# Nanobody mutations against HypA

The target is the bacterial hydrogenase maturation factor HypA.

Target sequence: MHELSIANRIVELVAEHVREAGAARATAVTVRIGGLSCVHEDALRFSFDLVREGTPLADATLQIVSVPVTIWCGPCGREVALPGIQKFACPACGTPSGDIRAGRELDLESIELESIELGEDAAAGAVPRPPSRIPLPPAP

Starting nanobody, numbered sequentially along the chain: EVQLVESGGGLVQAGGSLRLFCAASGFTSPNPPAAWLRQAPGKRREWVALISGDGSIEYADSVKDRFTISRDNAKNTVSLQMNSLKPEDTAIYFCARQVSSNTTLWGQGTQVTVSS

Modelled complex:
Amino acid sequence: MHELSIANRIVELVAEHVREAGAARATAVTVRIGGLSCVHEDALRFSFDLVREGTPLADATLQIVSVPVTIWCGPCGREVALPGIQKFACPACGTPSGDIRAGRELDLESIELESIELGEDAAAGAVPRPPSRIPLPPAP
Amino acid sequence: EVQLVESGGGLVQAGGSLRLFCAASGFTSPNPPAAWLRQAPGKRREWVALISGDGSIEYADSVKDRFTISRDNAKNTVSLQMNSLKPEDTAIYFCARQVSSNTTLWGQGTQVTVSS
């Protein structure tokens, strides 16, 4: 359910960037999803398929980057990735940690654009500007 | 081979009701997500109703309280009950179902025409 809202927001943001860049369409969209975001990849892909039709994303590839939950382990002196979110403790030494360094991500990472071929006058619209990471709405 | 077949479309007067059906053959996934979408003349396709694998349901604002999506897993069908129909509901209605983690299957559509 919230994956549909996330997909709609992706379409809104990407369509706006396509317009701002003067591009023909988006060819790929990359989203980061942290292990603590509570977003299901399969549900997001289905939702994206539903909402992209008739937009500049109609033929775009949705790329999802899963970001593991990472804590700081004081005794080991480094960041460590957790195998899951059931236990917040270093998998090497067992020390508990609440110092979360990664895993809350839910953002639009990048957009790949296809330029419009309009000759020399299209030079400004042929160079898409790179998007900044844009937060997406979290699950309720 | 998996195929989706929509049925139940037709001509109805404003204020009337229709029930659309989406049947799947060769489907093996338990409780796959399903949706109904529509495309009115000269407009782009828009989703109208969604039922998730966990049974959660969402409607587009334009059809909320008038349309009801339901799923019969034993018959492998999804239906859309459409009440209080308006001329702006005139469209080709499409069924979509997720048949695998990366694959969405679409039906060919059924015409709904609401006359004033």

All structures and outcomes here are computed predictions, and none has been measured experimentally.

## S56A + T104L

In the nanobody, Ser56 of CDR2 has no stable contact, while Thr104 of CDR3 packs against target Phe46 and Asp49 and hydrogen-bonds to the latter. Predicted binding is much weaker, so the starting design stays as the parent. The model cannot place this candidate reliably, though leucine's lack of a hydroxyl is a plausible cause.

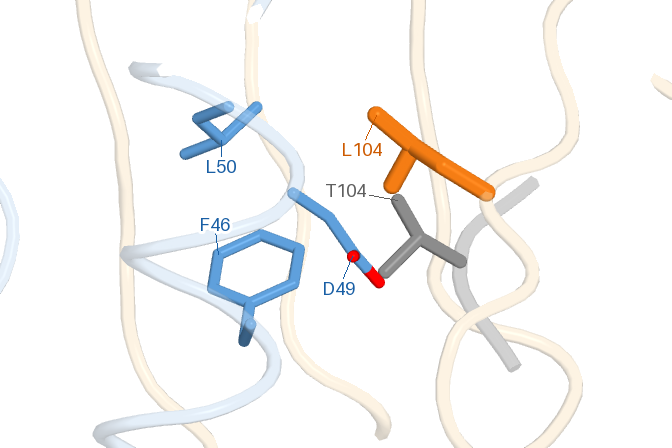
T104L beside target Phe46, Asp49 and Leu50, with the old side chain gray, the new one orange and target residues blue. The close-ups each come from a single predicted structure, whose polar contacts are dashed; the discussion ignores those that don't recur across predictions.

## N102H + T104S

Asn102 in CDR3 hydrogen-bonds to target Arg45, and Thr104 sits against target Phe46 and Asp49. Predicted affinity falls, and the binding geometry becomes uncertain. Serine keeps the hydroxyl, so the missing methyl group or the new histidine may be responsible.

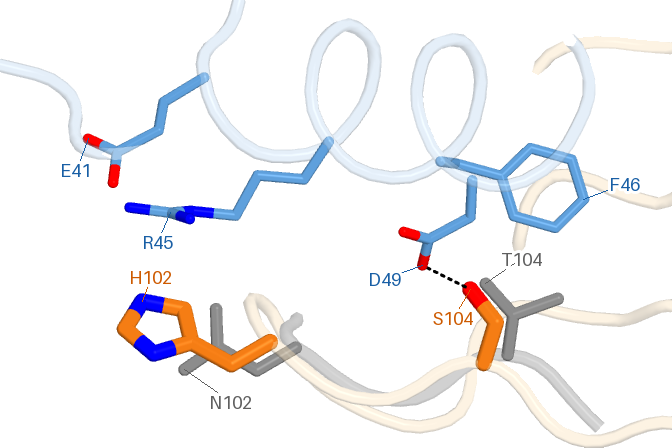
N102H and T104S with target Arg45, Phe46 and Asp49.

## A34P + I57V

Ala34 in CDR1 only grazes target Phe46, and Ile57 in CDR2 makes no consistent contact. The pair is predicted to be deleterious. There is no dependable complex to inspect, but proline could distort the backbone between Pro33 and Ala35, which both contact the target.

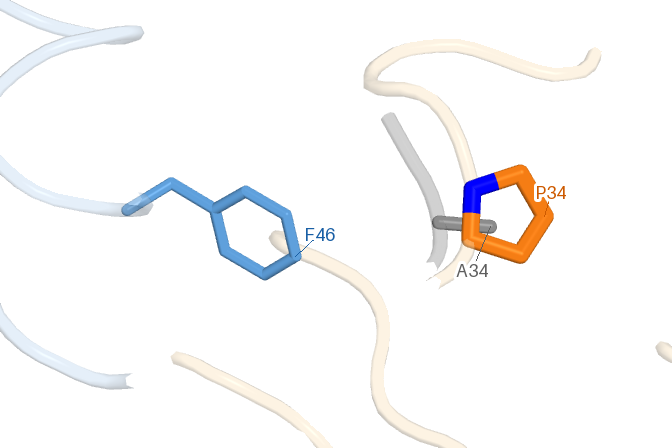
A34P near target Phe46.

## A96S + T104S

Ala96 in CDR3 lightly touches target Phe46 and Leu50, and Thr104 again gives up its methyl beside target Phe46 and Asp49. The modelled interaction gets far weaker, with no settled orientation. Both mutations make the surface more polar, which probably suits this hydrophobic patch poorly.

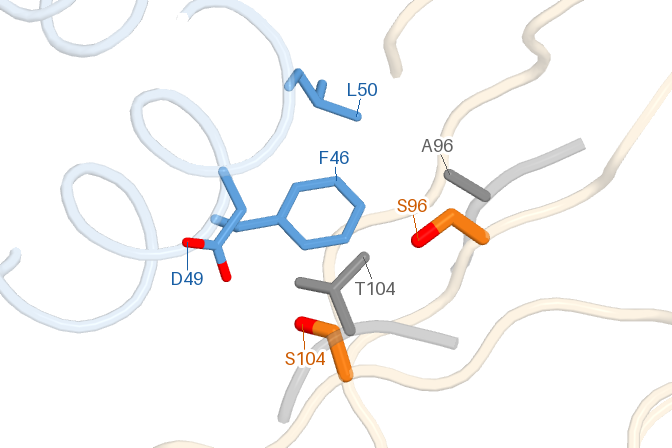
A96S and T104S with target Phe46, Asp49 and Leu50.

## A35V + A96S

Ala35 in CDR1 packs against target Phe46 and Leu50, the same pair that Ala96 brushes. Predicted binding is sharply reduced, and the placement is unreliable. Valine may crowd the patch, or serine may bring an unpaired hydroxyl into it.

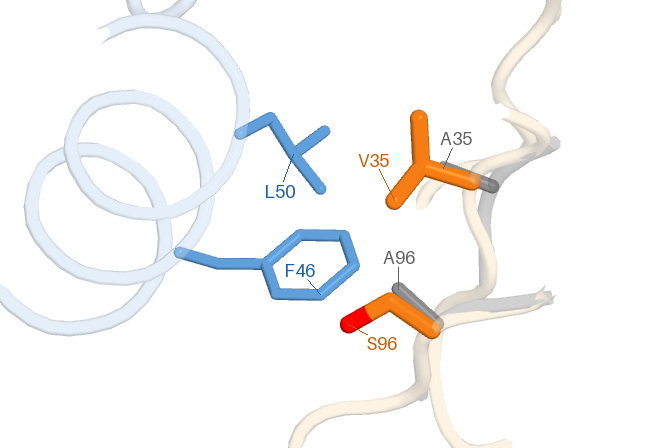
A35V and A96S laid onto the parent's pose, with target Phe46 and Leu50.

## L50F + S52K

In CDR2, the nanobody's Leu50 rests on target Leu4 and Phe46, while Ser52 just reaches target Met1. Predicted binding is weaker. No trustworthy arrangement emerges, so a poorly fitting ring or an unwelcome positive charge can only be suspected.

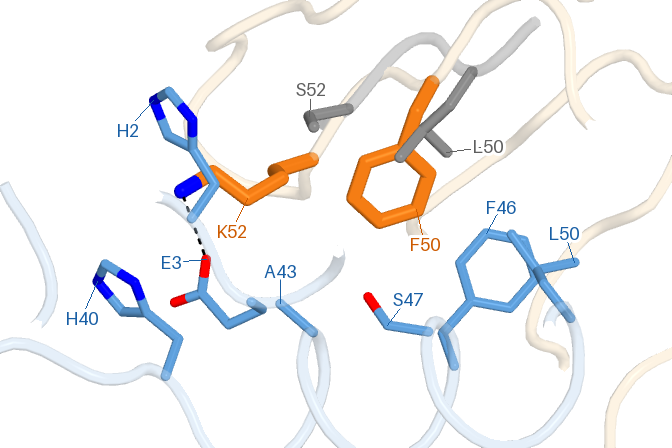
L50F and S52K among target residues including Glu3, Phe46 and Leu50.

## P33R + T104H

Pro33 in CDR1 and Thr104 both lie against target Phe46, with Thr104 also bonded to target Asp49. Predicted affinity falls steeply, and the model finds no convincing way to seat the nanobody. Two bulky, polar side chains may be too much around that ring.

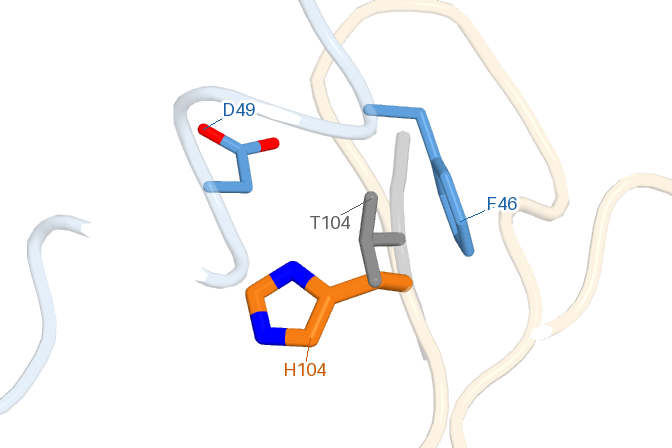
T104H with target Phe46 and Asp49.

## S52Y + S56D

Ser52 makes only a glancing contact with target Met1, and Ser56 has no regular partner. Predicted binding is improved, and this candidate becomes the parent.

Tyr52 packs against target Met1, Glu3 and Ala43 and hydrogen-bonds to the backbone of target Leu4. Asp56 meets target Met1, and the nanobody's Leu50 now reaches the target's Leu50. Tyrosine plausibly fills space that serine leaves empty while adding a polar anchor, although the two mutations are not separated here.

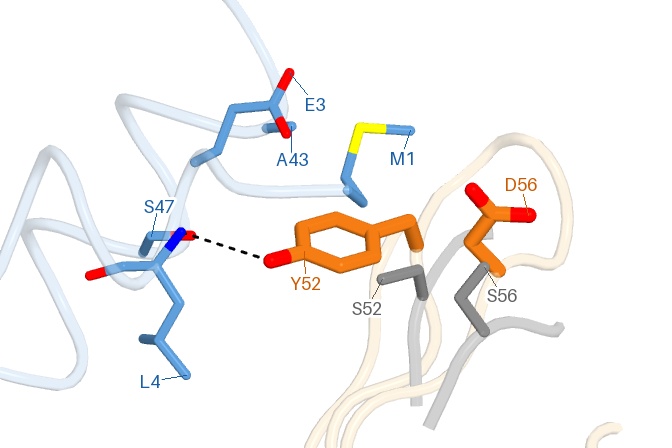
S52Y and S56D with target Met1, Glu3, Leu4 and Ala43.

## D56S + N102Y

In the new parent, Asp56 leans on target Met1 and Asn102 hardly reaches target Arg45. Predicted binding is essentially unchanged, so the parent is kept. Ser56 loses its contact, Tyr102 packs against target Arg45, and the nanobody's Ser101 gains a hydrogen bond to target Asp42. Either Asp56 matters little or the gains offset its loss.

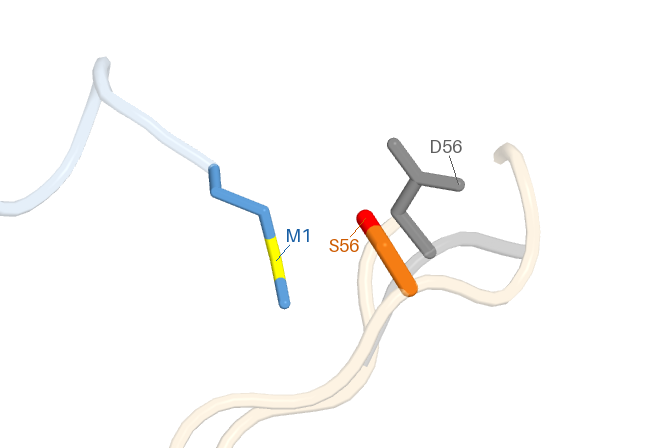
D56S near target Met1.

## A35P + D54Q

Ala35 sits on target Phe46 and Leu50, while Asp54 in CDR2 skims target Met1. This combination is predicted to be strongly deleterious and yields no reliable complex. Proline removes a backbone NH and may disturb the strand facing the hydrophobic patch, though glutamine could also contribute.

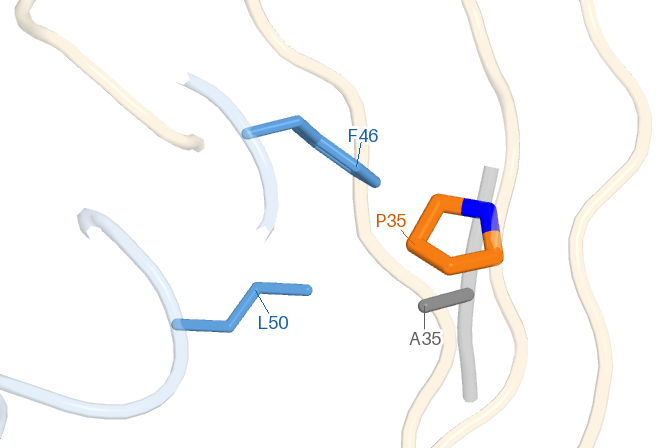
A35P with target Phe46 and Leu50.

## S29L + P33N

Both sites are in CDR1, where Ser29 has no lasting contact and Pro33 packs against target Phe46. The modelled interaction gets stronger, and both mutations are carried forward.

Asn33 keeps the contact with target Phe46 and adds target Ala43, while the nanobody's Ser101 hydrogen-bonds to target Asp42. Leu29 still has no partner. Replacing proline may let the loop settle closer, but an indirect effect of Leu29 is possible too.

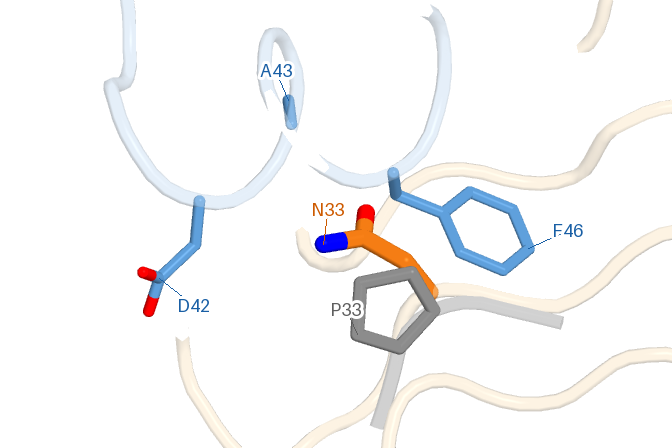
P33N with target Asp42, Ala43 and Phe46.

## A35V + D56I

Ala35 contacts target Phe46 and Leu50, and Asp56 contacts target Met1. Predicted binding is far weaker. The new side chains keep those partners, but elsewhere the nanobody's Leu37 leaves target Leu50, Ala96 leaves target Phe46, and Ser101 loses its bond to target Asp42. Valine may prop the surfaces apart, which would fit the earlier A35V candidate.

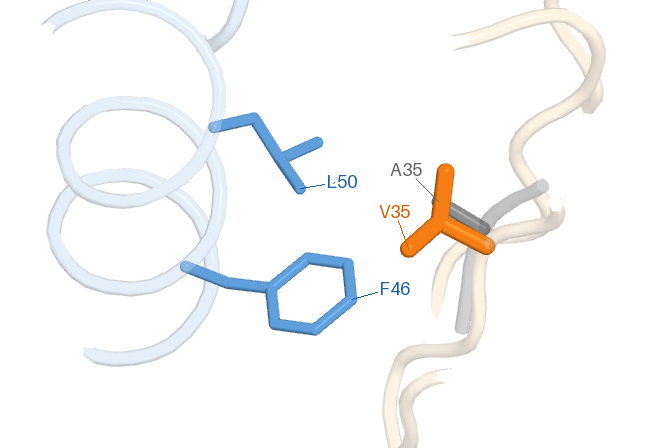
A35V against target Phe46 and Leu50.

## S101P + T104V

These CDR3 hydroxyls each make a hydrogen bond, Ser101 to target Asp42 and Thr104 to target Asp49. Predicted affinity falls. Pro101 packs against target Asp42 and Val104 against target Phe46 and Asp49, but both bonds are gone. Valine is nearly threonine's shape, so shape alone seems insufficient beside these carboxylates, though proline may share the blame.

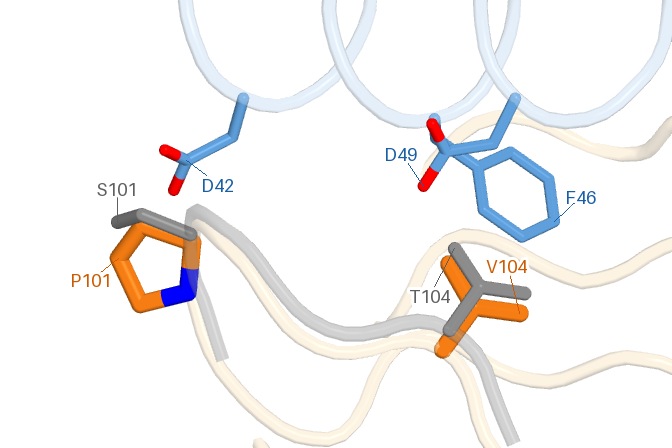
S101P and T104V with target Asp42, Phe46 and Asp49.

## D54L + T104Y

Asp54 brushes target Met1 and His40, while Thr104 bridges target Phe46 and Asp49. Predicted binding is greatly reduced. Leu54 packs against target His40, and Tyr104 keeps only target Phe46. The nanobody's Tyr52 trades its backbone bond to target Leu4 for a bond to target Ser47, and its Leu50 and Ala96 come off target Phe46. The large ring at 104 may be shifting the whole interface.

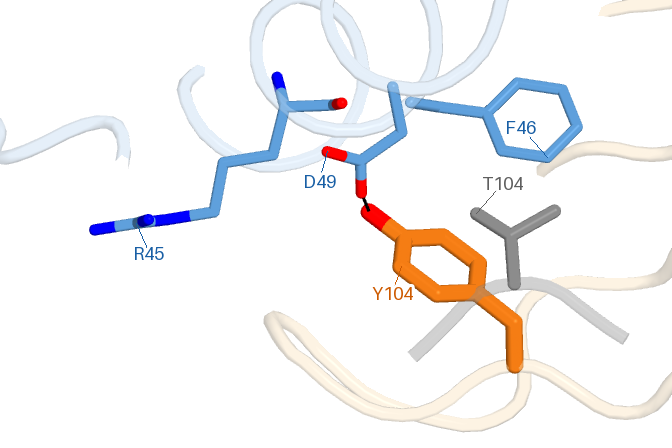
T104Y with target Arg45, Phe46 and Asp49.

## A34G + Y52D

Ala34 grazes target Phe46, whereas Tyr52 spans target Met1, Glu3 and Ala43 and bonds to the backbone of target Leu4. The modelled interaction gets weaker.

Gly34 still only grazes target Phe46, and Asp52 retains just target Met1. The nanobody's Leu50 swaps target Leu4 for Met1, Ser101 loses its hydrogen bond, and Trp106 picks up target Glu53. Aspartate probably lacks the necessary reach and may be repelled by target Glu3, while glycine could loosen CDR1.

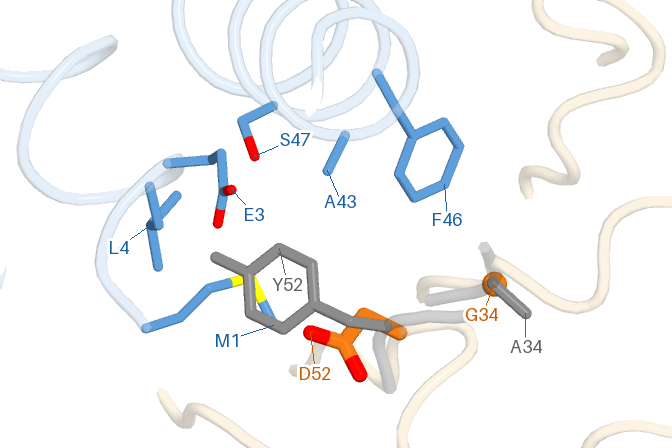
A34G and Y52D with target Met1, Glu3, Leu4, Ala43 and Phe46.

## N33R + D56Q

Asn33 packs against target Ala43 and Phe46, and Asp56 against target Met1. Predicted affinity falls a long way. Arg33 adds packing with target Asp42, without a salt bridge, and the nanobody's Trp106 reaches target Glu53. However, Gln56 scarcely touches target Met1, and Ala96 loses target Phe46. As with P33R, arginine may be too large for this site.

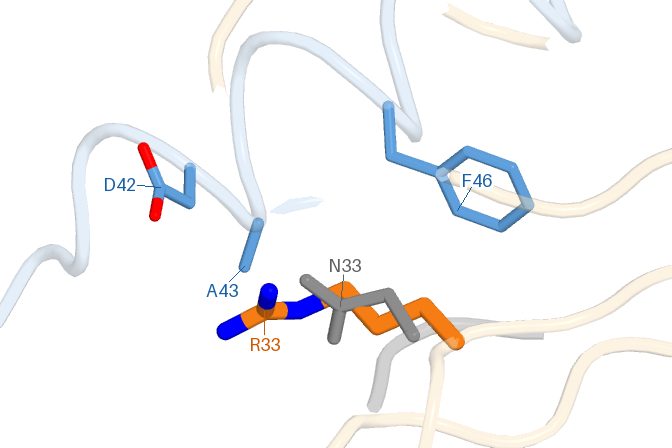
N33R with target Asp42, Ala43 and Phe46.

## P32T + D54Y

Pro32 in CDR1 has no persistent contact, and Asp54 only skims target Met1 and His40. The pair is predicted to be beneficial and becomes the parent.

Tyr54 hydrogen-bonds to target Glu3 and packs against Glu3 and His40. A neutral ring that donates a hydrogen bond likely suits this acidic neighbor better than aspartate does. Thr32 makes no steady contact, but may affect loop shape.

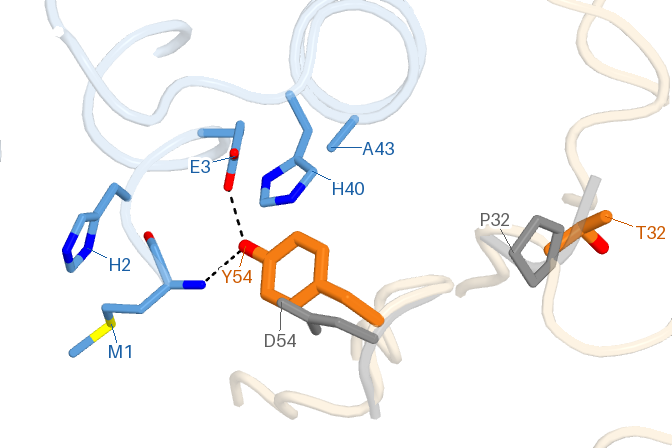
P32T and D54Y with target Met1, Glu3 and His40.

## Y52W + A96L

Tyr52 lies against target Glu3 and Ala43 and bonds to the backbone of target Leu4, while Ala96 packs against target Phe46. Predicted binding is much weaker.

Trp52 touches target Met1 and Ala43 without the backbone bond, and Leu96 contacts target Phe46 and Leu50. The nanobody's Leu37 and Trp106 reach target Glu53, but Asn33 leaves target Ala43 and Tyr54 loses target Glu3 entirely. The added bulk probably displaces an already close fit.

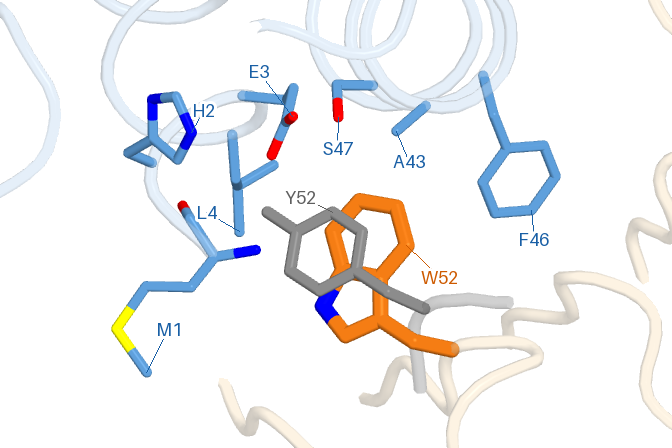
Y52W with target Met1, Glu3, Leu4 and Ala43.

## The resulting design

The best design carries S29L + P32T + P33N + S52Y + D54Y + S56D. Its predicted binding is far stronger than the starting nanobody's, and its interface is modelled with confidence.

Final sequence: EVQLVESGGGLVQAGGSLRLFCAASGFTLPNTNAAWLRQAPGKRREWVALIYGYGDIEYADSVKDRFTISRDNAKNTVSLQMNSLKPEDTAIYFCARQVSSNTTLWGQGTQVTVSS

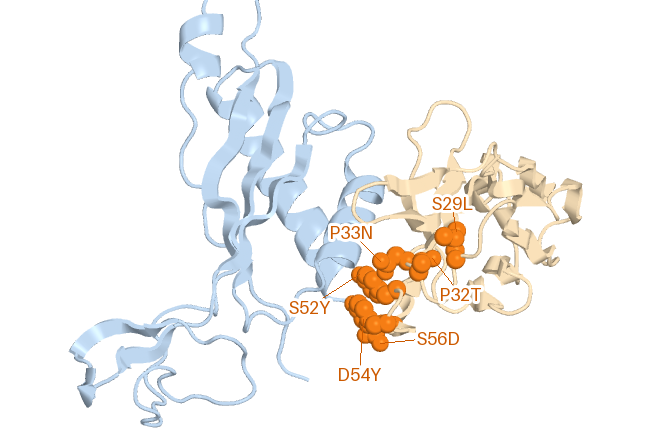
The whole final complex, with the target pale blue, the nanobody pale orange and side chains that differ from the start as orange spheres.

## What HypA wants from a binder

The predictions favor a close hydrophobic fit over target Leu4, Phe46 and Leu50. The nanobody supplies this with small alanines at 35 and 96, backed by Leu37, Trp47, Leu50 and Trp106, with a compact Asn33 against target Ala43 and Phe46.

Around that core, they favor hydrogen-bonding side chains. Thr104 pairs with target Asp49, Gln98 and Ser101 with target Asp42, and Asn102 with target Arg45, although tyrosine appears tolerated at 102. In the framework, the nanobody's Arg44 bonds to the backbone of target Gly54, and its Arg45 forms a salt bridge with target Glu53. Near the target's N-terminus, tyrosines at nanobody positions 52 and 54 combine packing with bonds to the target's Leu4 backbone and Glu3, respectively.

The predictions argue against replacing the nanobody's Thr104, Tyr52, Ala35 or Ala96, against arginine at 33, and against proline at 34, 35 or 101. Since every candidate changes two residues, each of these single-position preferences remains an inference.